# Reading the interface of a minibinder against a Weissella MmcQ/YjbR protein

The target, an MmcQ/YjbR family DNA-binding protein from Weissella: MNEKQLIKLIEVETDAYLSYPFNKPGVNSTIKWSVLKHQKNDKILAMVYVKDEELLMNVKLLPEHSESLRMLKGVEPGYHMNKKYWSTIAINNTELTLTELKNIIKESYELTR

The starting design, an 80-residue minibinder: MPTFEEKSREVFEEVREELERAGASPEFLRILAELAEAFIRGDEEAAAYLSLRASAIDPALEKRLWELLLEKSPEYLARR

Backbone model:
């Protein structure tokens, strides 16, 4: 799955809109942060980016689910986010199925509403 | 019992003191203070932005910042 496909998946599953709030002066990052937000309240429900040639997604999960999910290959504490709730998933280096990824995206949508 | 805001301010003050002892610059410490306010008001976009700014100044201290936050009171730092 590539970056464009992942962004489209999130948009379809959540009706989120794409934004780029972190590509500003004062942030010395070469990473392009694709930030998916709720249309109603503008809260972040997912972040999509490429780091070290890996496609990554940050999502918010209930603390117990976030903690258990990081036991899987390719899942780490949420990069630059509250690590109690947020996890970072290496989309192409994990055993999560498409159905499981959709469920995870939907949980993040519900927690950020 | 302390409120979410009272506990959050206590935790962030402890983190600030540890990072100052670890050599955090005045600019890093100002960003940390802004991060504390973003956390308390539940502004996750501002918090992520401030984390990125902190990392641009000192990535090792920004990593330590998150480790300390997780250690000291993750339940009380989460906005409901």
């Amino acid at each position: 799955m590539n970056e464009k496909q992942l962004i489209k998946l999130i948009e379809v599953e959540t009706d989120a809109y794409l934004s780029y709030p972190f590509n500003k002066p004062g942030v010395n990052s070469t990473i392009k942060w694709s930030v998916l937000k709720h249309q109603k309240n503008d809260k972040i429900l997912a972040m999509v980016y490429v780091k070290d040639e890996e496609l990554l997604m940050n999502v918010k999960l209930l603390p117990e689910h976030s903690e258990s999910l990081r036991m899987l290959k390719g899942v780490e504490p949420g990069y630059h986010m509250n690590k109690k709730y947020w996890s970072t998933i290496a989309i192409n280096n994990t055993e999560l199925t498409l159905t499981e990824l959709k469920n995870i995206i939907k949980e993040s949508y519900e927690l950020t509403r | 019992m302390p409120t979410f805001e009272e506990k959050s301010r206590e935790v962030f003050e402890e983190v600030r003191e540890e990072l100052e002892r670890a050599g955090a610059s005045p600019e890093f410490l100002r960003i940390l203070a802004e991060l504390a306010e973003a956390f308390i008001r539940g502004d996750e976009e501002a918090a992520a932005y401030l984390s990125l700014r902190a990392s641009a100044i000192d990535p090792a201290l920004e990593k330590r910042l998150w480790e300390l936050l997780l250690e000291k009171s993750p339940e009380y730092l989460a906005r409901r």

The site on the target is made largely of loops. It offers ring-bearing side chains at F22, W33, H80 and W86, and positive charges that include K37 and K60. The binder meets it mainly with helix 3, with further contacts from helix 2, helix 4 and the C-terminal loop.

All structures here are computed, and all outcomes are predictions from their interfaces, not measurements. Each design is built on the best so far, the incumbent, and compared with it.

## The contact face of helix 3

From what the model says, E45Y likely diminishes binding severely. The binder's E45 forms a salt bridge with target K37 and rests against target P21, F22 and I44. With tyrosine, the binder cannot be placed reliably. A bulky neutral ring is presumably a poor substitute for a carboxylate paired with lysine.

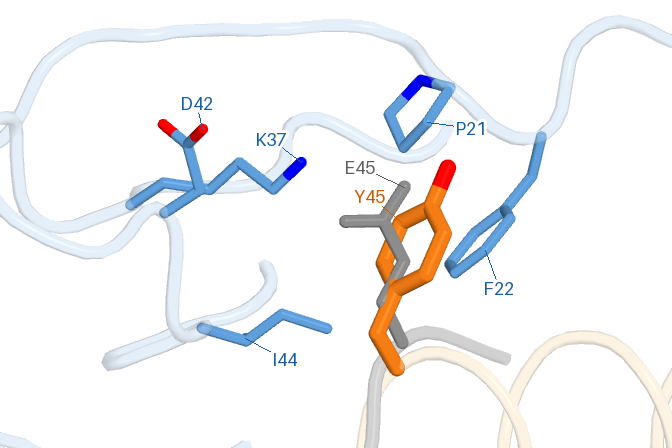
E45Y, with the old side chain in gray, the new one in orange, and target P21, F22, K37, D42 and I44 in blue. Here and below, any dashes link polar atoms that lie close in one sampled model; the description keeps to bonds found in a majority of the models.

With L52I, predicted binding improves. Leucine touches target F22, V27, W33 and H80; isoleucine keeps the rings and gives up V27. Elsewhere, binder A78 gains target K84, and binder Y49 loses target K24. Isoleucine is similarly hydrophobic but branches closer to the backbone, a shape that may fit these rings better. This design becomes the incumbent.

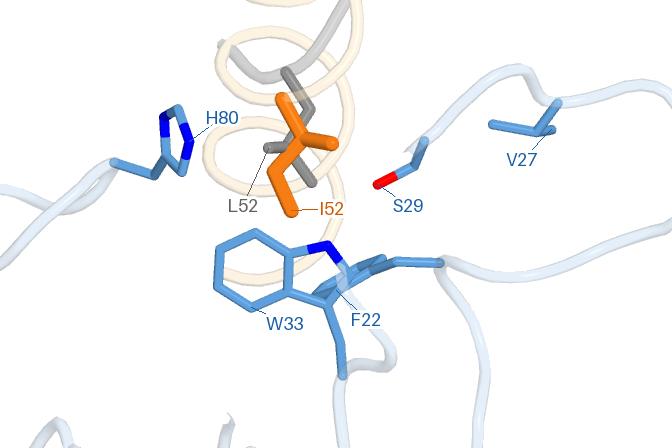
L52I among target F22, V27, S29, W33 and H80.

The predicted effect of E44D on binding is about neutral. Like glutamate, aspartate makes a salt bridge with target K60 and both hydrogen-bonds to and lies against target W86. Contacts shift elsewhere, but the shorter acid apparently reaches far enough to do the same job. The incumbent keeps E44.

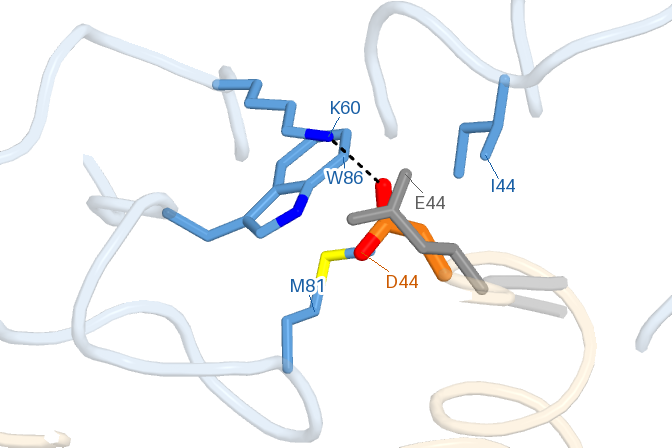
E44D beside target I44, K60, M81 and W86.

## The C-terminal loop, position 52 and helix 2

The P74V substitution is roughly neutral with respect to predicted affinity. The binder's loop proline only grazes target K84, and valine finds no lasting partner. There seems to be little at stake here, and P74 stays.

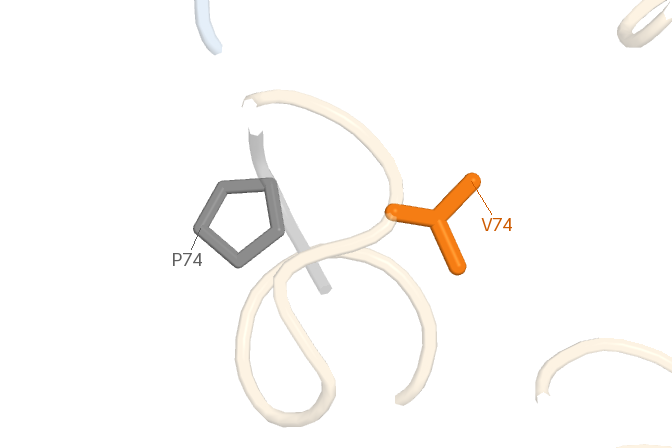
P74V, with the old binder laid onto the new pose and no target residue near enough to draw.

Computed scoring of I52D/R79G places it far below the incumbent. Binder I52 sits against target F22, W33 and H80, while binder R79 only brushes target N82 and Y85; the variant has no dependable bound arrangement. Burying a charge among rings is a plausible cause, though its effect cannot be separated from that of the glycine.

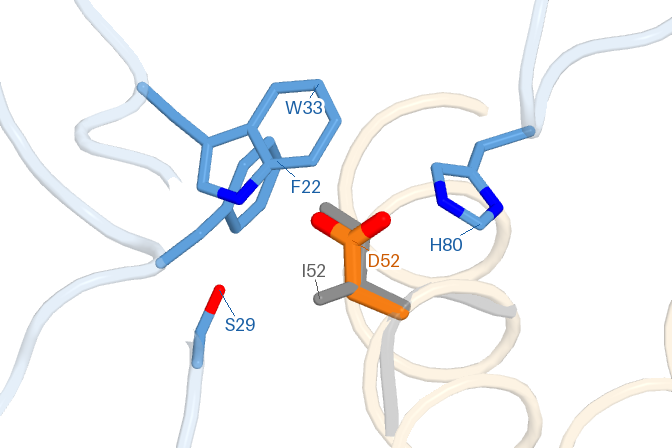
I52D, with the variant laid onto the earlier design's pose, near target F22, S29, W33 and H80.

The F39A change is expected to be about neutral for binding. On binder helix 2, F39 makes only glancing contact with target N82, and alanine makes none that persists. A large hydrophobic residue near an interface need not contribute much to it. The incumbent is unchanged.

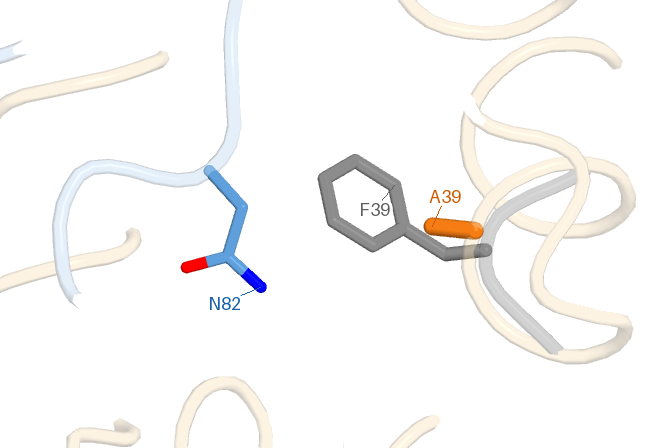
F39A next to target N82.

## Helix 3 against the target's aromatic residues

According to the model, A48M likely diminishes binding. The binder's alanine touches target F22, whereas methionine also reaches target W33, M47, H80 and M81. More contact is not necessarily a better fit: the long side chain may crowd a space that suits a methyl group. A48 stays.

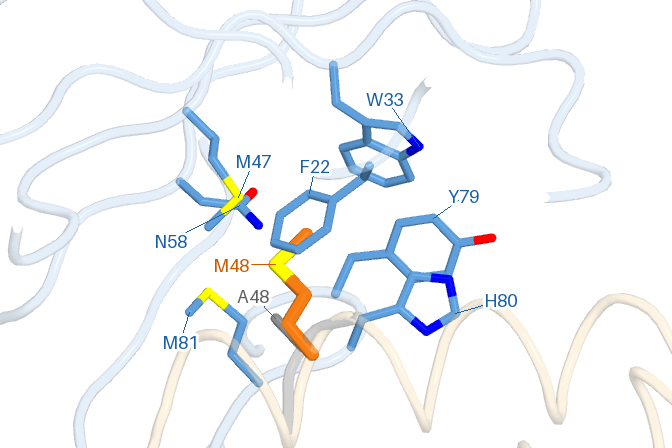
A48M among target F22, W33, M47, H80 and M81.

With Y49F, predicted binding holds about steady. Either ring lies against target F22 and V27, which suggests that the ring supplies the packing and the hydroxyl adds little. The incumbent keeps tyrosine.

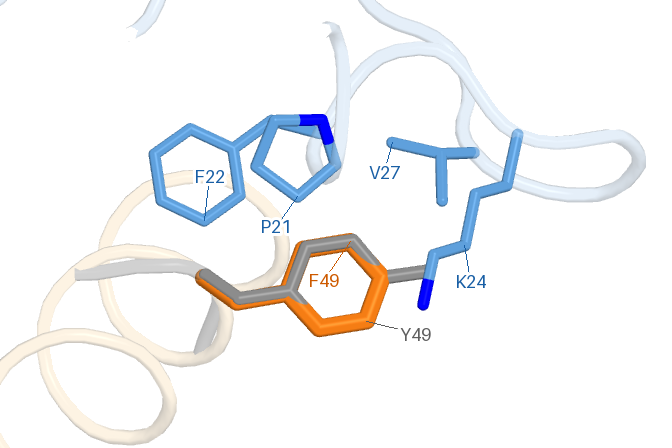
Y49F beside target P21, F22, K24 and V27.

The modelled effect of E44Y on binding is strongly negative. Glutamate engages target K60 and W86, but with tyrosine the model settles on no convincing complex. Since aspartate is tolerated, the lost charge is a likely cause, perhaps compounded by bulk.

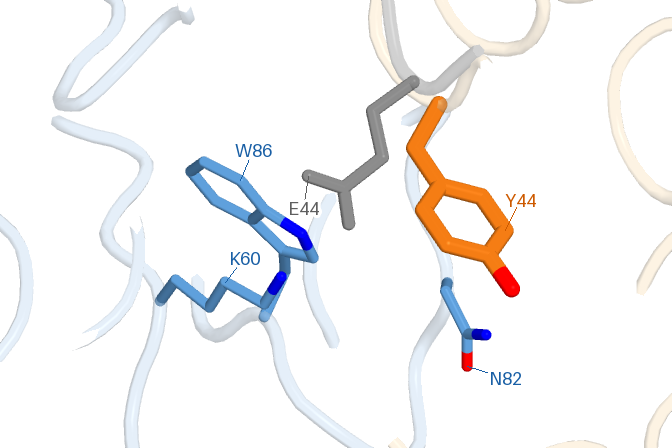
E44Y, with the variant laid onto the earlier design's pose, near target K60, N82 and W86.

The I52Y substitution greatly reduces predicted affinity. Tyrosine retains target W33 and H80, adds packing with target S29 and I31, and hydrogen-bonds to S29 and the backbone of target T30 and I31. However, it loses target F22, and binder Y49 loses target V27. New hydrogen bonds must compete with water, and these apparently do not repay the lost hydrophobic packing.

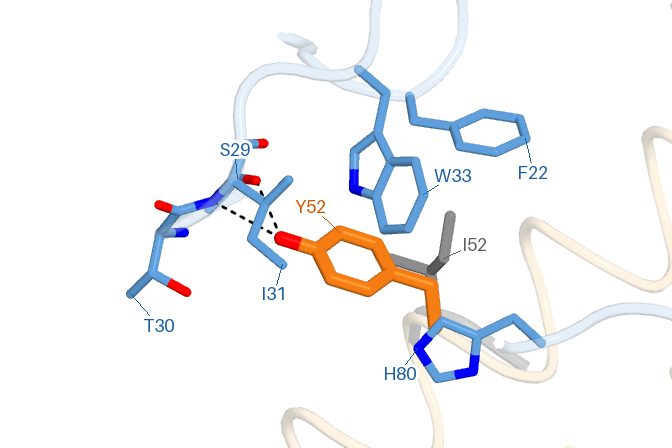
I52Y among target F22, S29, T30, I31, W33 and H80.

Scoring of the modelled I52T design puts it far below the incumbent. Threonine branches as isoleucine does and still meets target W33 and H80, but it is smaller, more polar and out of touch with target F22. Branching alone seems insufficient, and I52 stays.

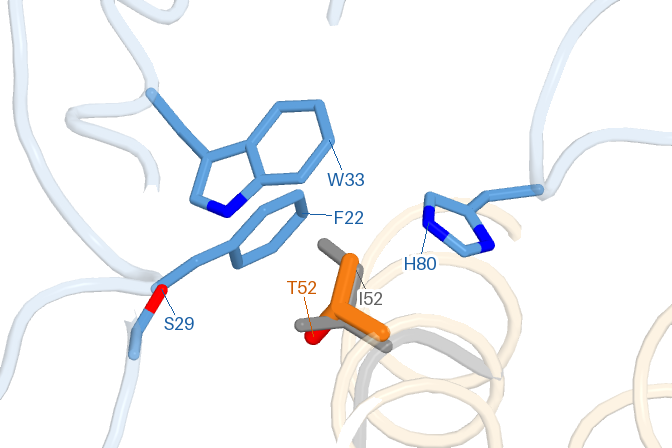
I52T near target F22, S29, W33 and H80.

The I52L/R79A change is predicted to hurt binding. Leucine regains target V27 alongside F22, W33 and H80, while alanine at binder position 79 keeps a faint contact with target N82 and loses Y85. The result agrees with the earlier direct comparison of leucine and isoleucine, although R79A may also contribute. Neither substitution is kept.

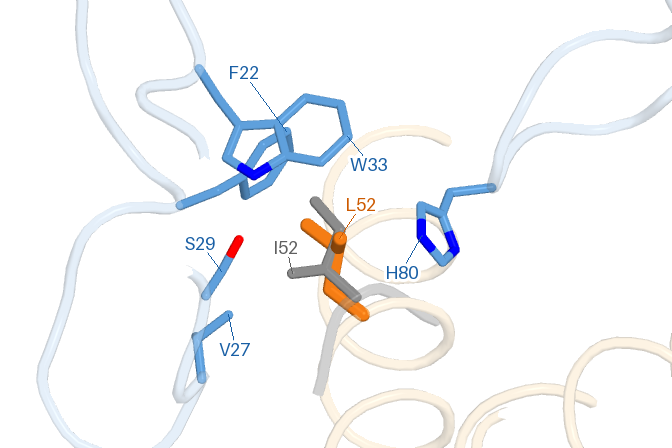
I52L among target F22, V27, S29, W33 and H80.

## Facing target H80, K60 and W86

From what the model says, D43E/S51L likely diminishes binding sharply. Binder D43, in a loop, has no stable target contact, whereas binder S51 nestles against target H80 and hydrogen-bonds to it. The variant cannot be positioned with confidence. Leucine lacks the hydroxyl and needs more room, making it the likelier culprit, but neither substitution is tested alone.

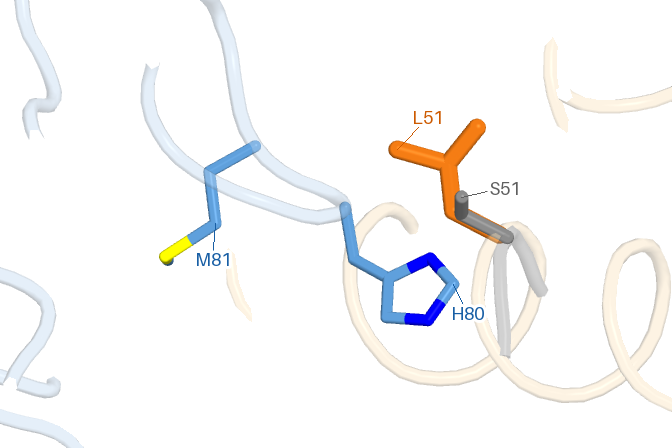
S51L, with the variant laid onto the earlier design's pose, near target H80 and M81.

With A47I, modelled binding improves. Alanine and isoleucine both merely skim target H80, so the direct contacts do not explain the gain. Elsewhere, binder E44 adds packing against target K60 and binder A56 meets target N28, so the larger side chain may subtly reseat helix 3. The new incumbent carries A47I/L52I.

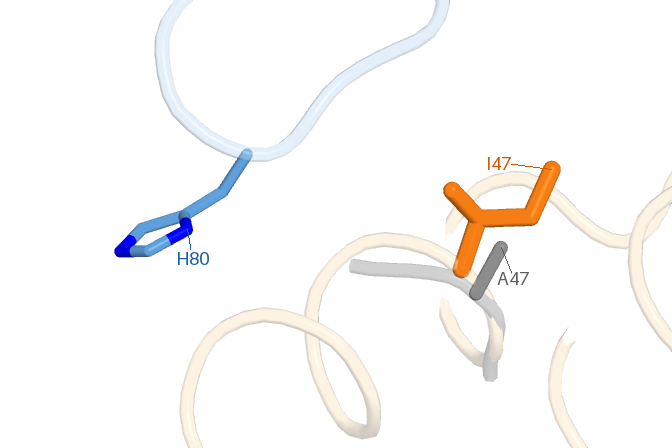
A47I next to target H80.

The computed effect of E44I on binding is strongly negative. Isoleucine can form neither the glutamate's salt bridge with target K60 nor its hydrogen bond to target W86, and no trustworthy complex emerges. Aromatic and aliphatic replacements fare alike, which points to a need for the carboxylate.

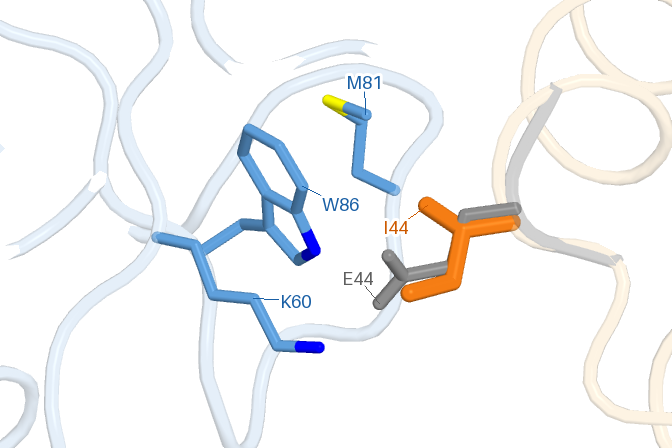
E44I, with the variant laid onto the earlier design's pose, near target K60, M81 and W86.

Together, the E44D/L50A substitutions enhance predicted affinity. Aspartate preserves the salt bridge with target K60 and the hydrogen bond and packing with target W86, though it no longer packs against K60. Binder position 50 has no consistent target contact before or after. Binder I47 and A48 now meet target M81, while binder E45 loses target I44.

E44D alone is about neutral in a design lacking I47, so the gain could come from L50A or from the combination. Both substitutions pass into the incumbent.

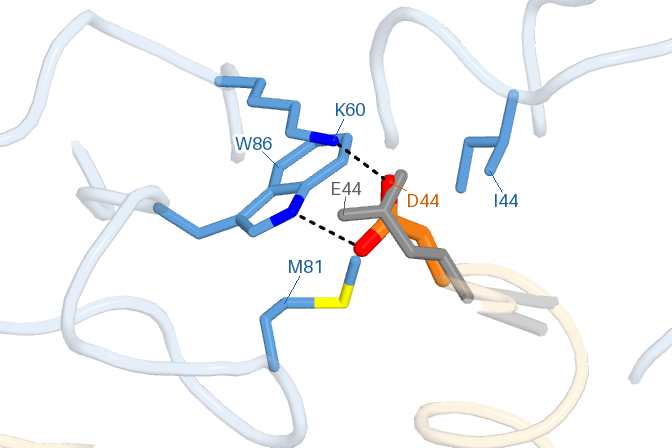
E44D beside target I44, K60, M81 and W86.

## Position 52 and the edge of the interface

Computed scoring of I52W places it below the incumbent. Tryptophan keeps target W33 and H80 and reaches I31, but loses F22. Binder A48 also gains target M47, and binder A56 loses target N28. The penalty is milder than for the smaller tyrosine or threonine, albeit against a different incumbent, so hydrophobic character probably matters as well as size.

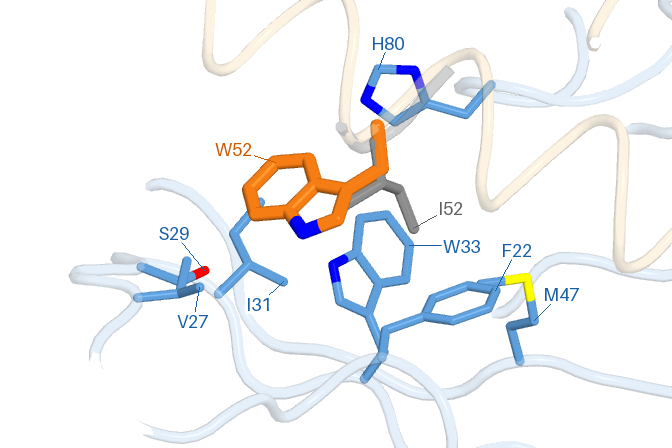
I52W among target F22, I31, W33, M47 and H80.

The A78L change is predicted to be about neutral for binding. In the binder's C-terminal loop, alanine lightly touches target K83 and K84, and leucine touches target N82 and K84 just as lightly. This polar edge seems to offer little to a larger hydrophobic group, and A78 stays.

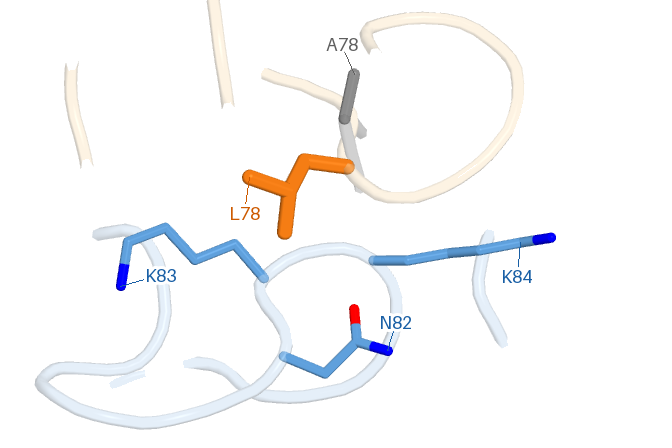
A78L near target N82, K83 and K84.

## The whole interface

The best design overall carries E44D/A47I/L50A/L52I. It is predicted to bind far better than the start, and its interface is modelled with confidence.

Its sequence: MPTFEEKSREVFEEVREELERAGASPEFLRILAELAEAFIRGDDEAIAYASIRASAIDPALEKRLWELLLEKSPEYLARR

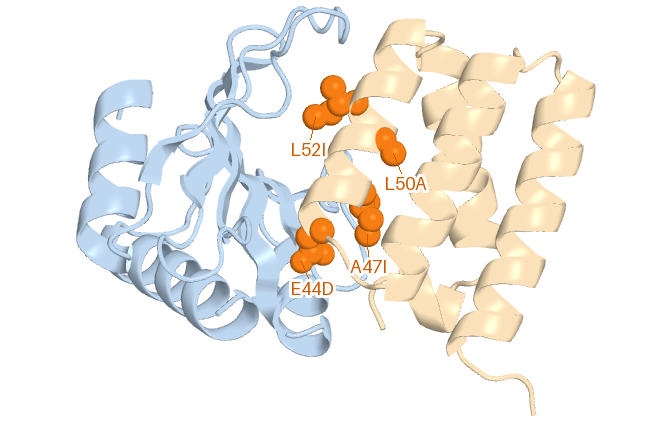
The final complex, with the target in pale blue, the binder in pale orange, and side chains that differ from the start as orange spheres.

The predictions favor an interface carried by binder helix 3, with acids facing the target's lysines: aspartate or glutamate at 44 for target K60 and W86, and glutamate at 45 for target K37. They favor a small residue at 48, an aromatic ring at 49 against target F22 and V27, and isoleucine at 52 against target F22, W33 and H80. Isoleucine is preferred to alanine at 47, while alanine at 50 is supported only alongside D44.

Serine at 51 is probably worth keeping for its hydrogen bond to target H80. Binder E62 and W66 also engage that histidine, but remain untested. The substitutions tried at binder positions 39, 74 and 78 make little difference.

The predictions argue against neutral replacements for the acids, a long side chain at 48, and polar, charged or oversized residues at 52, even when they bring additional contacts.